The target was a bacterial DUF1737 domain-containing protein, possibly a single domain of it. The site spanned a helical face and the strands beside it.

Target sequence: MSSKLNYKIITAIGEENNQNNNAFEKLENMVSVYLNEGWRPVGGVSVSSVVGPKTTGSTKDTWFTRATQAIVRETNE

Starting antibody Fv: VH: QVQLQESGPGLVKPSETLSLTCAVSGYSITRYAQLGWIRQPPGKGLEWIGSILYNGAAYYNPSLKSRVTISVDTSKNQFSLKLSSVTAADTAVYYCAGTSALNPESSNWGQGTLVTVSS VL: QSVLTQPPSVSAAPGQKVTISCSGSSSSSGFLFVSWYQQLPGTAPKRLIYDNNKRPSGIPDRFSGSKSGTSATLGITGLQTGDEADYYCGTGGDSFSEVFGGGTKLEIK

Predicted starting complex, target first:
């Protein structure tokens, strides 16, 4: 009989200039579901930006935000 | 066991709205990290349509965004897809899917339902 | 654009090893975590690999995944006739992918 620590990294990706595709809102919603299942965050949110391919019909690059949160949960076996 | 089951009309007329429901049994949809819809035209590849969380936050494939709505009904343990103004190009097998927050390594898919767009 | 490129088909004999590639564009914003899916004829896709190289419970270790830059690879060893299927790479989503490759048909000859 032992307890087990479970570790997971949650990542959300969104467009930097699109309120309807917001990485932070996505991550917040996703993490909240995990918190309700007994997971707890470990450390702060890690954020990075990446440039993505131009959208069809556009000459501008699209910037994306990648937001990441580590979470843990102890389970009994 | 956890099951996801698509339901809805198998035939939709052009210009009308395709409407599907995914019923989840054996598990509460409030425990899924994400829920969503994927489609596959006959003989072709997979295309993500959109995803939703139990609180109603939804995210859509940009190529479909103007025509698609995904919604959730937690009281019925169901979520749904509406795709408006359909054409023959929307003929596909439609799958619902999700990943549990309790067991994040698992991914559940429905068996899929063929929707044909034809007059 | 953000299309994931896969070979249309690969073939090998039973017992052999095969690899299936998945390439993103040079600026693949969603190519952080890659999943691999198996679709047996007439069935729904099944996730074989998540987070680039992790196997869900119940997936045998003869299935493996790797990723380097914008390129990912599914490896299958000890091929069995039951492995004949379409294989898709996908990325961009936590529970299921938001972008899929075009698929690779694996033929066992």
């Amino acid at each position: 009989m032992s307890s087990k620590l479970n570790y997971k990294i949650i990542t959300a990706i969104g467009e930097e200039n699109n309120q309807n595709n917001n990485a932070f809102e996505k991550l917040e919603n996703m993490v909240s579901v995990y918190l309700n299942e007994g997971w707890r965050p470990v450390g702060g949110v890690s954020v990075s930006s990446v440039v993505g391919p131009k959208t069809t019909g556009s000459t501008k690059d699209t910037w994306f935000t990648r937001a990441t949160q580590a979470i843990v949960r102890e389970t009994n076996e | 066991q956890v099951q996801l089951q698509e339901s809805g009309p198998g035939l939709v007329k052009p210009s009308e709205t395709l409407s599907l429901t995914c019923a989840v049994s054996g598990y509460s949809i409030t425990r899924y990290a994400q829920l969503g819809w994927i489609r596959q035209p006959p003989g072709k590849g997979l295309e993500w349509i959109g995803s939703i969380l139990y609180n109603g936050a939804a995210y859509y494939n940009p190529s479909l965004k103007s025509r698609v709505t995904i919604s959730v009904d937690t009281s019925k343990n169901q979520f749904s897809l509406k795709l408006s103004s359909v054409t023959a190009a929307d003929t596909a097998v439609y799958y619902c899917a999700g990943t549990s927050a309790l067991n994040p390594e698992s991914s559940n898919w429905g068996q899929g339902t063929l929707v044909t767009v034809s007059s | 654009q953000s299309v994931l490129t896969q070979p249309p088909s690969v073939s090998a004999a039973p017992g052999q090893k095969v690899t299936i590639s998945c390439s993103g564009s040079s600026s693949s914003s969603g190519f952080l975590f890659v999943s691999w899916y198996q679709q047996l004829p007439g069935t729904a896709p099944k996730r074989l690999i998540y987070d680039n190289n992790k196997r869900p419970s119940g997936i045998p270790d003869r299935f493996s995944g790797s990723k380097s830059g914008t390129s990912a690879t599914l490896g299958i060893t000890g091929l069995q006739t039951g492995d004949e299927a379409d294989y898709y790479c996908g990325t961009g989503g936590d529970s299921f992918s938001e972008v899929f490759g075009g698929g690779t048909k694996l033929e066992i000859k």

Every structure and binding outcome here came from prediction, and none was measured. Binder residues carry H: or L: for the heavy or light chain, numbered sequentially along each; residues without a prefix are the target's.

In the first baseline, the heavy-chain loops lay along the helix from Lys26 to Glu37, while the light chain reached strand residues including Lys8, Thr11 and Arg66.

In silico, H:p.Ala57Tyr/H:p.Tyr59Thr/H:p.Ser100Phe lowered affinity for the target. In CDR-H2, H:Tyr59 had rested against Lys26 and hydrogen-bonded to Asn29, while the other two positions made little or no contact. Threonine was probably too short to do both jobs, but the mutant could not be placed reliably.

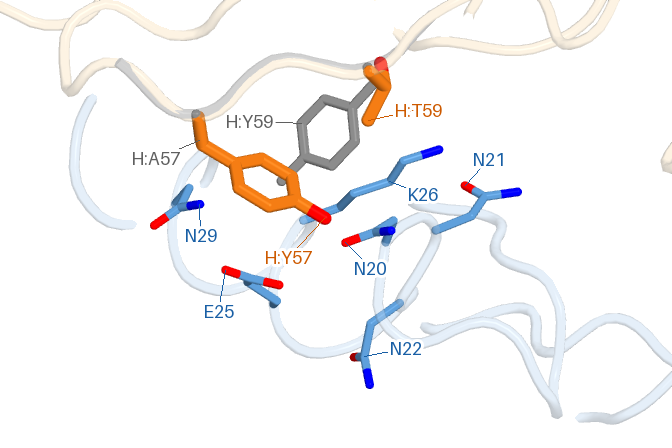
H:p.Ala57Tyr/H:p.Tyr59Thr laid onto the earlier pose near Glu25, Lys26 and Asn29, with old side chains gray, new ones orange and target residues blue. Here and below, any dashes link polar atoms that lie close in one sampled model; a bond that most other predictions lack is treated as absent in the text.

With H:p.Leu102Ile/L:p.Ser29Val/L:p.Phe33Tyr, predicted binding improved, and this mutant became the baseline. In CDR-H3, H:Ile102 packed against Glu37 and Arg73, replacing a backbone hydrogen bond to Arg73. L:Val29 lost the backbone bond to Arg66, and L:Tyr33 still only grazed Thr11. The pose shifted, bringing H:Leu53 onto Val33 and L:Phe31 onto Ile13; this nonpolar burial may have outweighed the lost bonds.

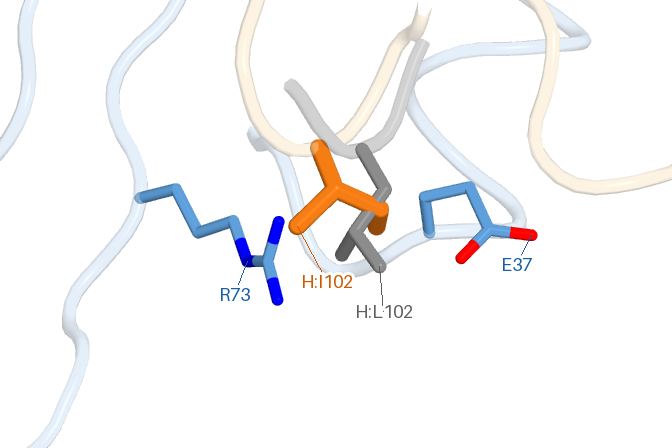
H:p.Leu102Ile beside Glu37 and Arg73.

When L:p.Ser27Gly/L:p.Tyr33Gly/L:p.Ser95Gly went into the binder, computed affinity fell. In CDR-L3, L:Ser95 had hydrogen-bonded to the Thr11 backbone and to Lys26, and touched Ala12; glycine kept none of this. The pose shifted, L:Gly27 loosened from Phe64, and L:Phe96 left Lys26 and Met30. The glycines may have made both loops too flexible.

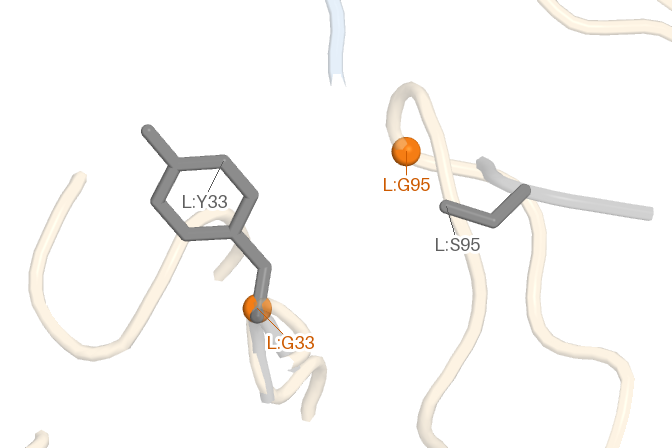
L:p.Ser95Gly/L:p.Tyr33Gly, with the old binder laid onto the new pose.

With H:p.Asn55Glu/L:p.Ser97Phe made, binding was expected to be far poorer. H:Asn55 had only brushed Asn29, as L:Ser97 had Ile13 and Lys26. No dependable pose emerged, and these marginal contacts did not explain so large a drop.

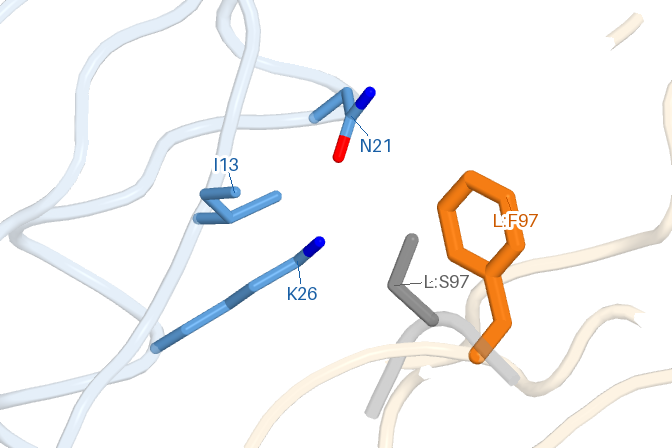
L:p.Ser97Phe near Ile13, Asn21 and Lys26.

The H:p.Ala33Met/L:p.Phe31Gln/L:p.Ser97Arg mutant was predicted to bind less strongly than the baseline. In CDR-L1, L:Phe31 had covered a strand patch of Ile13, Ser49, Val50, Phe64, Thr65 and Arg66, whereas glutamine reached only Arg66. H:Met33 added packing with Met30 and Val33, and L:Arg97 stayed peripheral. The gain on the helix apparently could not replace an aromatic ring on the strands.

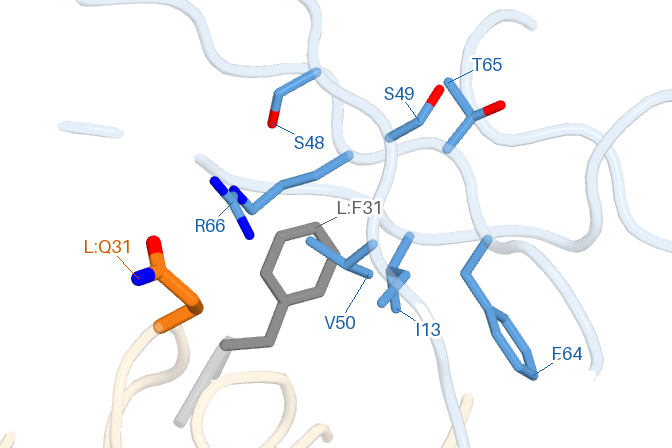
L:p.Phe31Gln among Ile13, Val50, Phe64 and Arg66.

In silico, H:p.Ala101Tyr/L:p.Ser26Trp/L:p.Phe31Ser reduced affinity. H:Ala101 had sat against Tyr34 with its backbone bonded to Trp39; tyrosine merely skimmed Tyr34, suggesting too little room. L:Ser31 held only a hydrogen bond to Arg66, and L:Trp26 found no lasting partner. The shifted pose also broke the salt bridge from H:Arg31 to Glu37.

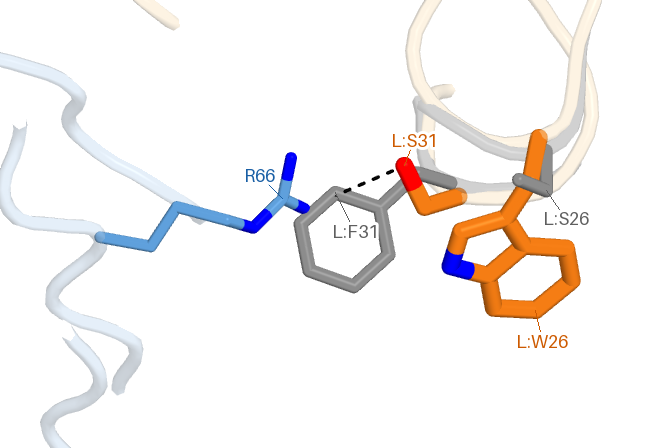
L:p.Phe31Ser/L:p.Ser26Trp with Arg66, the old binder laid onto the new pose.

As for H:p.Thr30Ile/L:p.Leu32Phe/L:p.Ser95Asp, modelled binding suffered. H:Ile30 stayed at the margin, and L:Phe32 met Ile13 as leucine had. L:Asp95 exchanged the serine's bonds to Thr11 and Lys26 for one to Tyr34, and the pose moved. L:Phe96 again left Lys26 and Met30, suggesting that L:Ser95 helped to position CDR-L3.

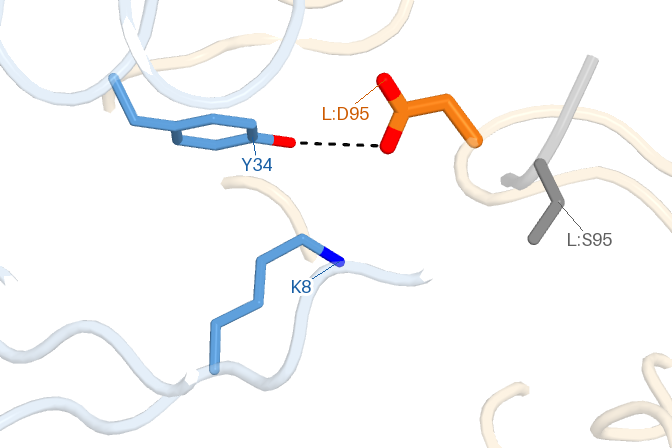
L:p.Ser95Asp near Lys8 and Tyr34, the old binder laid onto the new pose.

When H:p.Tyr54Gly/H:p.Tyr59Lys/L:p.Tyr33Phe was introduced, predicted affinity dropped. H:Tyr54 had leaned on Val33 and hydrogen-bonded to Asn36, and glycine did neither. H:Lys59 met Asn21 instead of Lys26 and Asn29. Although L:Phe33 now packed against Thr11 and Ile13, the binder sat in a different pose, perhaps because the two CDR-H2 tyrosines had anchored it to the helix.

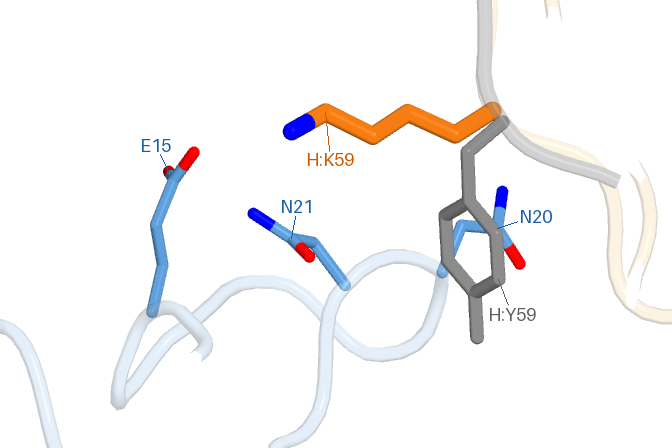
H:p.Tyr59Lys near Glu15, Asn20 and Asn21, the old binder laid onto the new pose.

Once H:p.Leu53Trp/H:p.Tyr54Trp/L:p.Phe96Val was made, binding was predicted to be poorer. All three original residues had lain on the helix: H:Leu53 on Asn29 and Val33, H:Tyr54 on Val33, and L:Phe96 on Met30. Adjacent tryptophans may have crowded this face while valine left Met30 less covered, though the mutant's placement was too uncertain to tell.

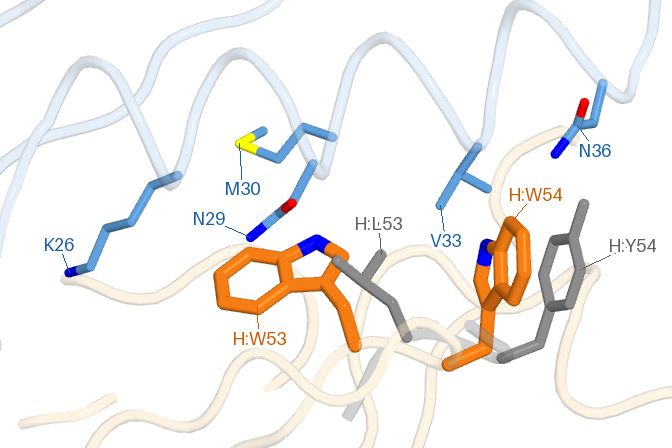
H:p.Leu53Trp/H:p.Tyr54Trp beside Asn29, Met30, Val33 and Asn36.

The H:p.Ala101Phe/H:p.Ile102Arg/L:p.Phe31Leu mutant was modelled as binding more weakly than the baseline. H:Phe101 contacted Val33, Tyr34 and Glu37 but lacked the backbone bond to Trp39. H:Arg102 put a positive charge next to Arg73, a probable repulsion. L:Leu31 retained Ile13, Val50 and Arg66 but missed the rest of the strand patch. Any of the three could have contributed.

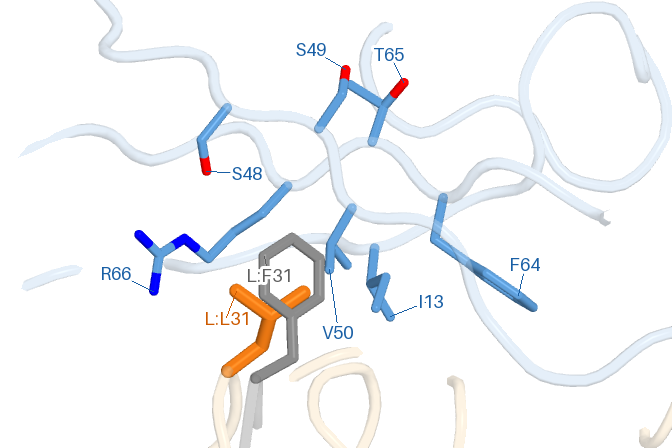
L:p.Phe31Leu among Ile13, Val50, Phe64 and Arg66.

In silico, H:p.Thr30Ile/H:p.Tyr59Phe/L:p.Phe31Leu lowered affinity sharply. H:Thr30 had hardly engaged the target, but H:Phe59 lacked the hydroxyl for bonding to Asn29, and L:Leu31 offered the strands less surface. With no trustworthy pose, weakening of both sides of the interface remained an inference.

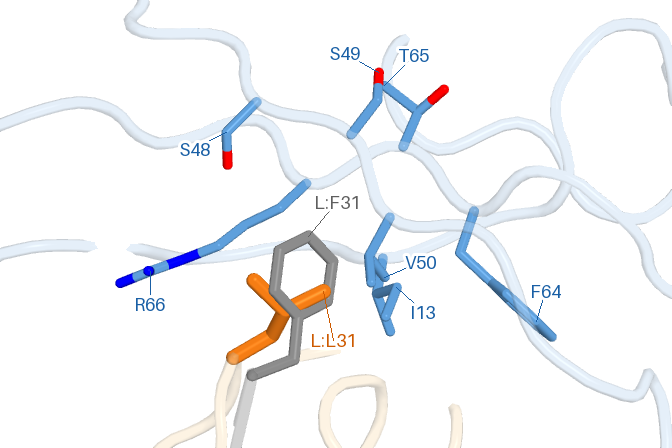
L:p.Phe31Leu with Ile13, Ser49, Val50 and Phe64.

In the case of H:p.Arg31Thr/H:p.Tyr32His/H:p.Tyr59Gly, predicted binding suffered greatly. The substitutions removed the CDR-H1 charge that paired with Glu37 and the ring that lay against Lys26; H:Tyr32 had only grazed Val33. The complex could not be modelled with confidence. Loss of H:Tyr59 was a plausible cause, since each earlier mutant lacking it had also declined.

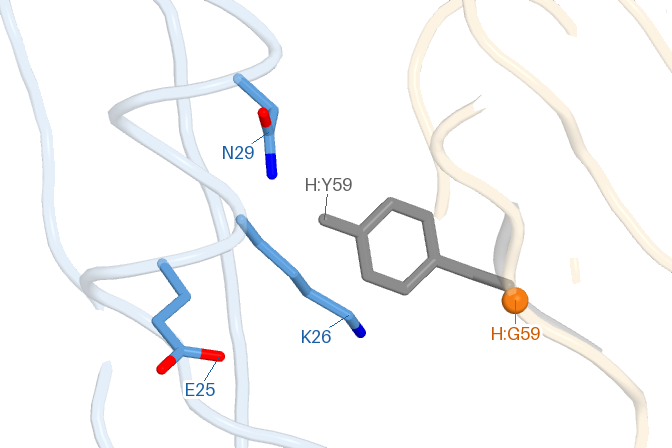
H:p.Tyr59Gly laid onto the earlier pose near Glu25, Lys26 and Asn29.

When L:p.Phe31Asp/L:p.Leu32Gln/L:p.Ser95Glu was put in, computed affinity fell steeply. L:Phe31 and L:Leu32 had both covered Ile13, and L:Ser95 had bonded to the Thr11 backbone. No reliable pose was found. Burying charged and polar groups against this partly hydrophobic surface would probably have carried a high desolvation cost.

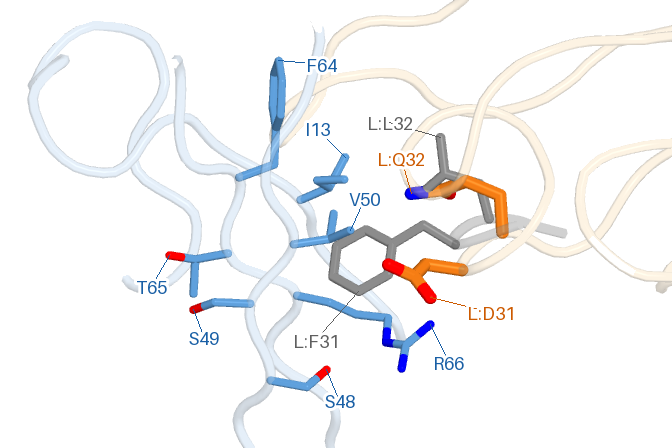
L:p.Phe31Asp/L:p.Leu32Gln laid onto the earlier pose near Ile13, Val50, Phe64 and Arg66.

With H:p.Arg31Lys/H:p.Ile102Thr made, binding was expected to be better, and both substitutions entered the baseline. H:Arg31 had paired with Glu37 but also lain close to the like charge of Arg73; lysine kept only the packing against Glu37. H:Thr102, branched like isoleucine but bearing a hydroxyl, hydrogen-bonded to Glu37 and regained the backbone bond to Arg73. Better polar pairing, less repulsion or both may have helped.

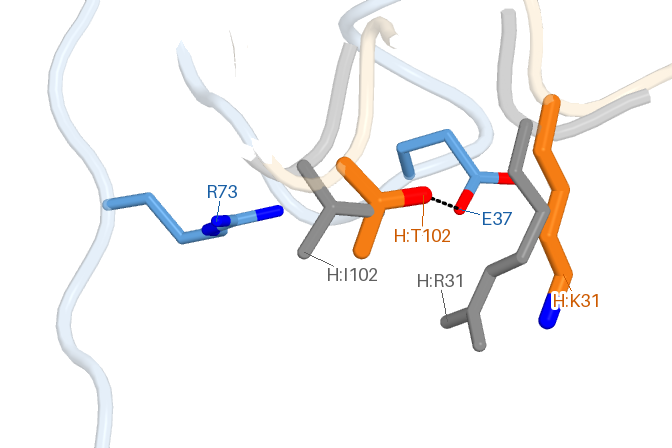
H:p.Ile102Thr/H:p.Arg31Lys beside Glu37 and Arg73.

The H:p.Ala33Tyr/L:p.Leu32Asn/L:p.Phe96Trp mutant was predicted to bind far less strongly than this baseline. It adopted a different pose, in which H:Tyr33 met Asn29 and Met30 rather than Tyr34, L:Asn32 left Ile13, and L:Trp96 lay on Glu25 and Lys26, away from Met30. The larger rings may not have fitted the former arrangement.

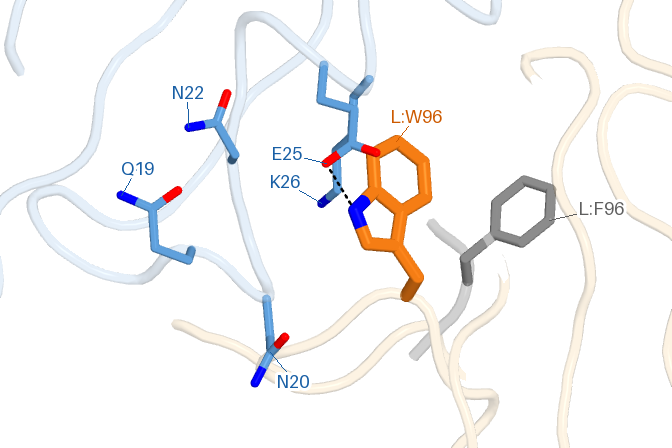
L:p.Phe96Trp near Asn22, Glu25 and Lys26, the old binder laid onto the new pose.

In silico, H:p.Asn55Leu/H:p.Thr102Gln/L:p.Phe31Asp cut affinity severely. Leucine could not reproduce the side-chain hydrogen bond from H:Asn55 to Asn29, glutamine changed the reach toward Glu37, and aspartate again replaced the ring covering the strands. No credible pose was available to separate these effects.

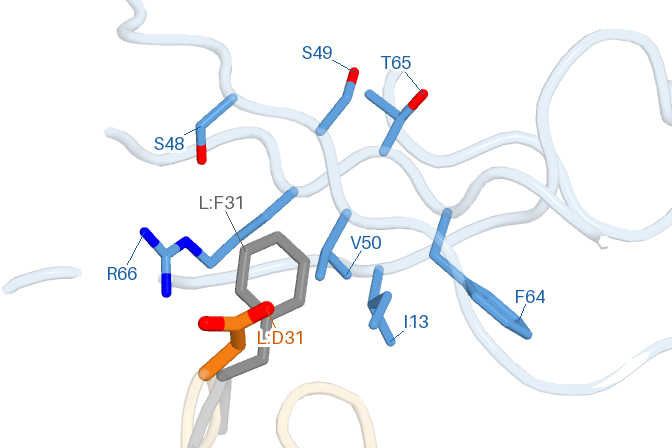
L:p.Phe31Asp laid onto the earlier pose near Ile13, Ser48, Val50 and Arg66.

With H:p.Lys31Thr/H:p.Leu53His/L:p.Ser27Thr, modelled binding improved, and all three were kept. H:His53 preserved leucine's packing against Asn29 and Val33 and added a hydrogen bond to the Asn29 backbone. L:Thr27, with its extra methyl group, settled onto Val50 and Phe64, which serine had only brushed. H:Thr31 still touched Glu37, suggesting that no positive charge was needed there. H:Ala33 and H:Gln34 gained contact with Met30, although H:Tyr54 and H:Tyr59 lost their respective bonds to Asn36 and Asn29, and L:Phe31 left Ile13.

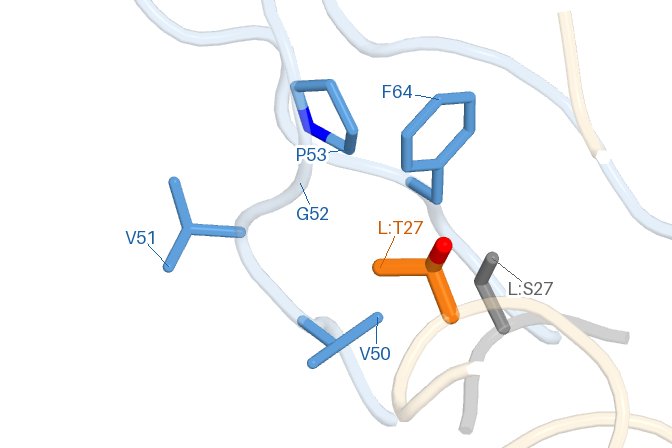
L:p.Ser27Thr beside Val50, Gly52 and Phe64.

That mutant was the best design overall. Relative to the start it carried H:p.Arg31Thr/H:p.Leu53His/H:p.Leu102Thr/L:p.Ser27Thr/L:p.Ser29Val/L:p.Phe33Tyr. Its predicted binding was far better, with moderate confidence in the modelled interface.

Final sequence: VH: QVQLQESGPGLVKPSETLSLTCAVSGYSITTYAQLGWIRQPPGKGLEWIGSIHYNGAAYYNPSLKSRVTISVDTSKNQFSLKLSSVTAADTAVYYCAGTSATNPESSNWGQGTLVTVSS VL: QSVLTQPPSVSAAPGQKVTISCSGSSTSVGFLYVSWYQQLPGTAPKRLIYDNNKRPSGIPDRFSGSKSGTSATLGITGLQTGDEADYYCGTGGDSFSEVFGGGTKLEIK

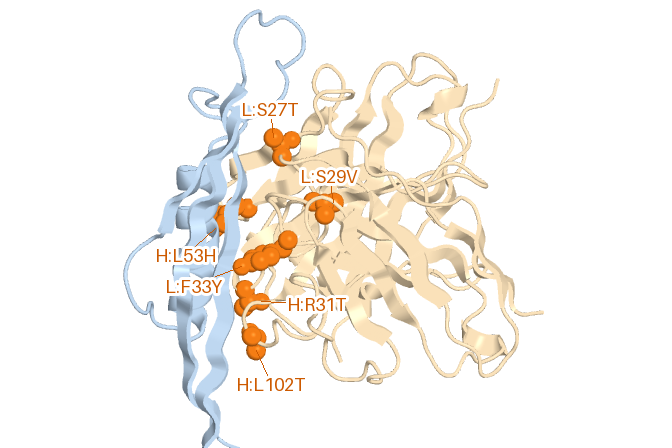
The whole final complex, target pale blue and binder pale orange, with side chains that differ from the start as orange spheres.

Because substitutions always came in groups, preferences at single positions were inferences. On the strands, the predictions favored an aromatic L:Phe31 over Val50, Phe64 and Arg66, supported by hydrophobic L:Leu32 on Ile13 and L:Thr27 on Val50 and Phe64. Along the helix, they favored the rings of H:Tyr54 and H:Tyr59 against Val33 and Lys26, with H:His53 and H:Asn55 hydrogen-bonding to Asn29. Near Tyr34 they favored small residues, H:Ala33 and H:Ala101, and beside the Glu37 and Arg73 pair, short neutral polar ones, H:Thr31 and H:Thr102.

The predictions argued against replacing L:Phe31, H:Tyr59, L:Ser95 or L:Phe96, enlarging either alanine, placing arginine next to Arg73, or introducing acidic side chains where the light chain met the strands. They favored modest changes in size that kept the aromatic anchors while adding a hydrogen bond or closer packing.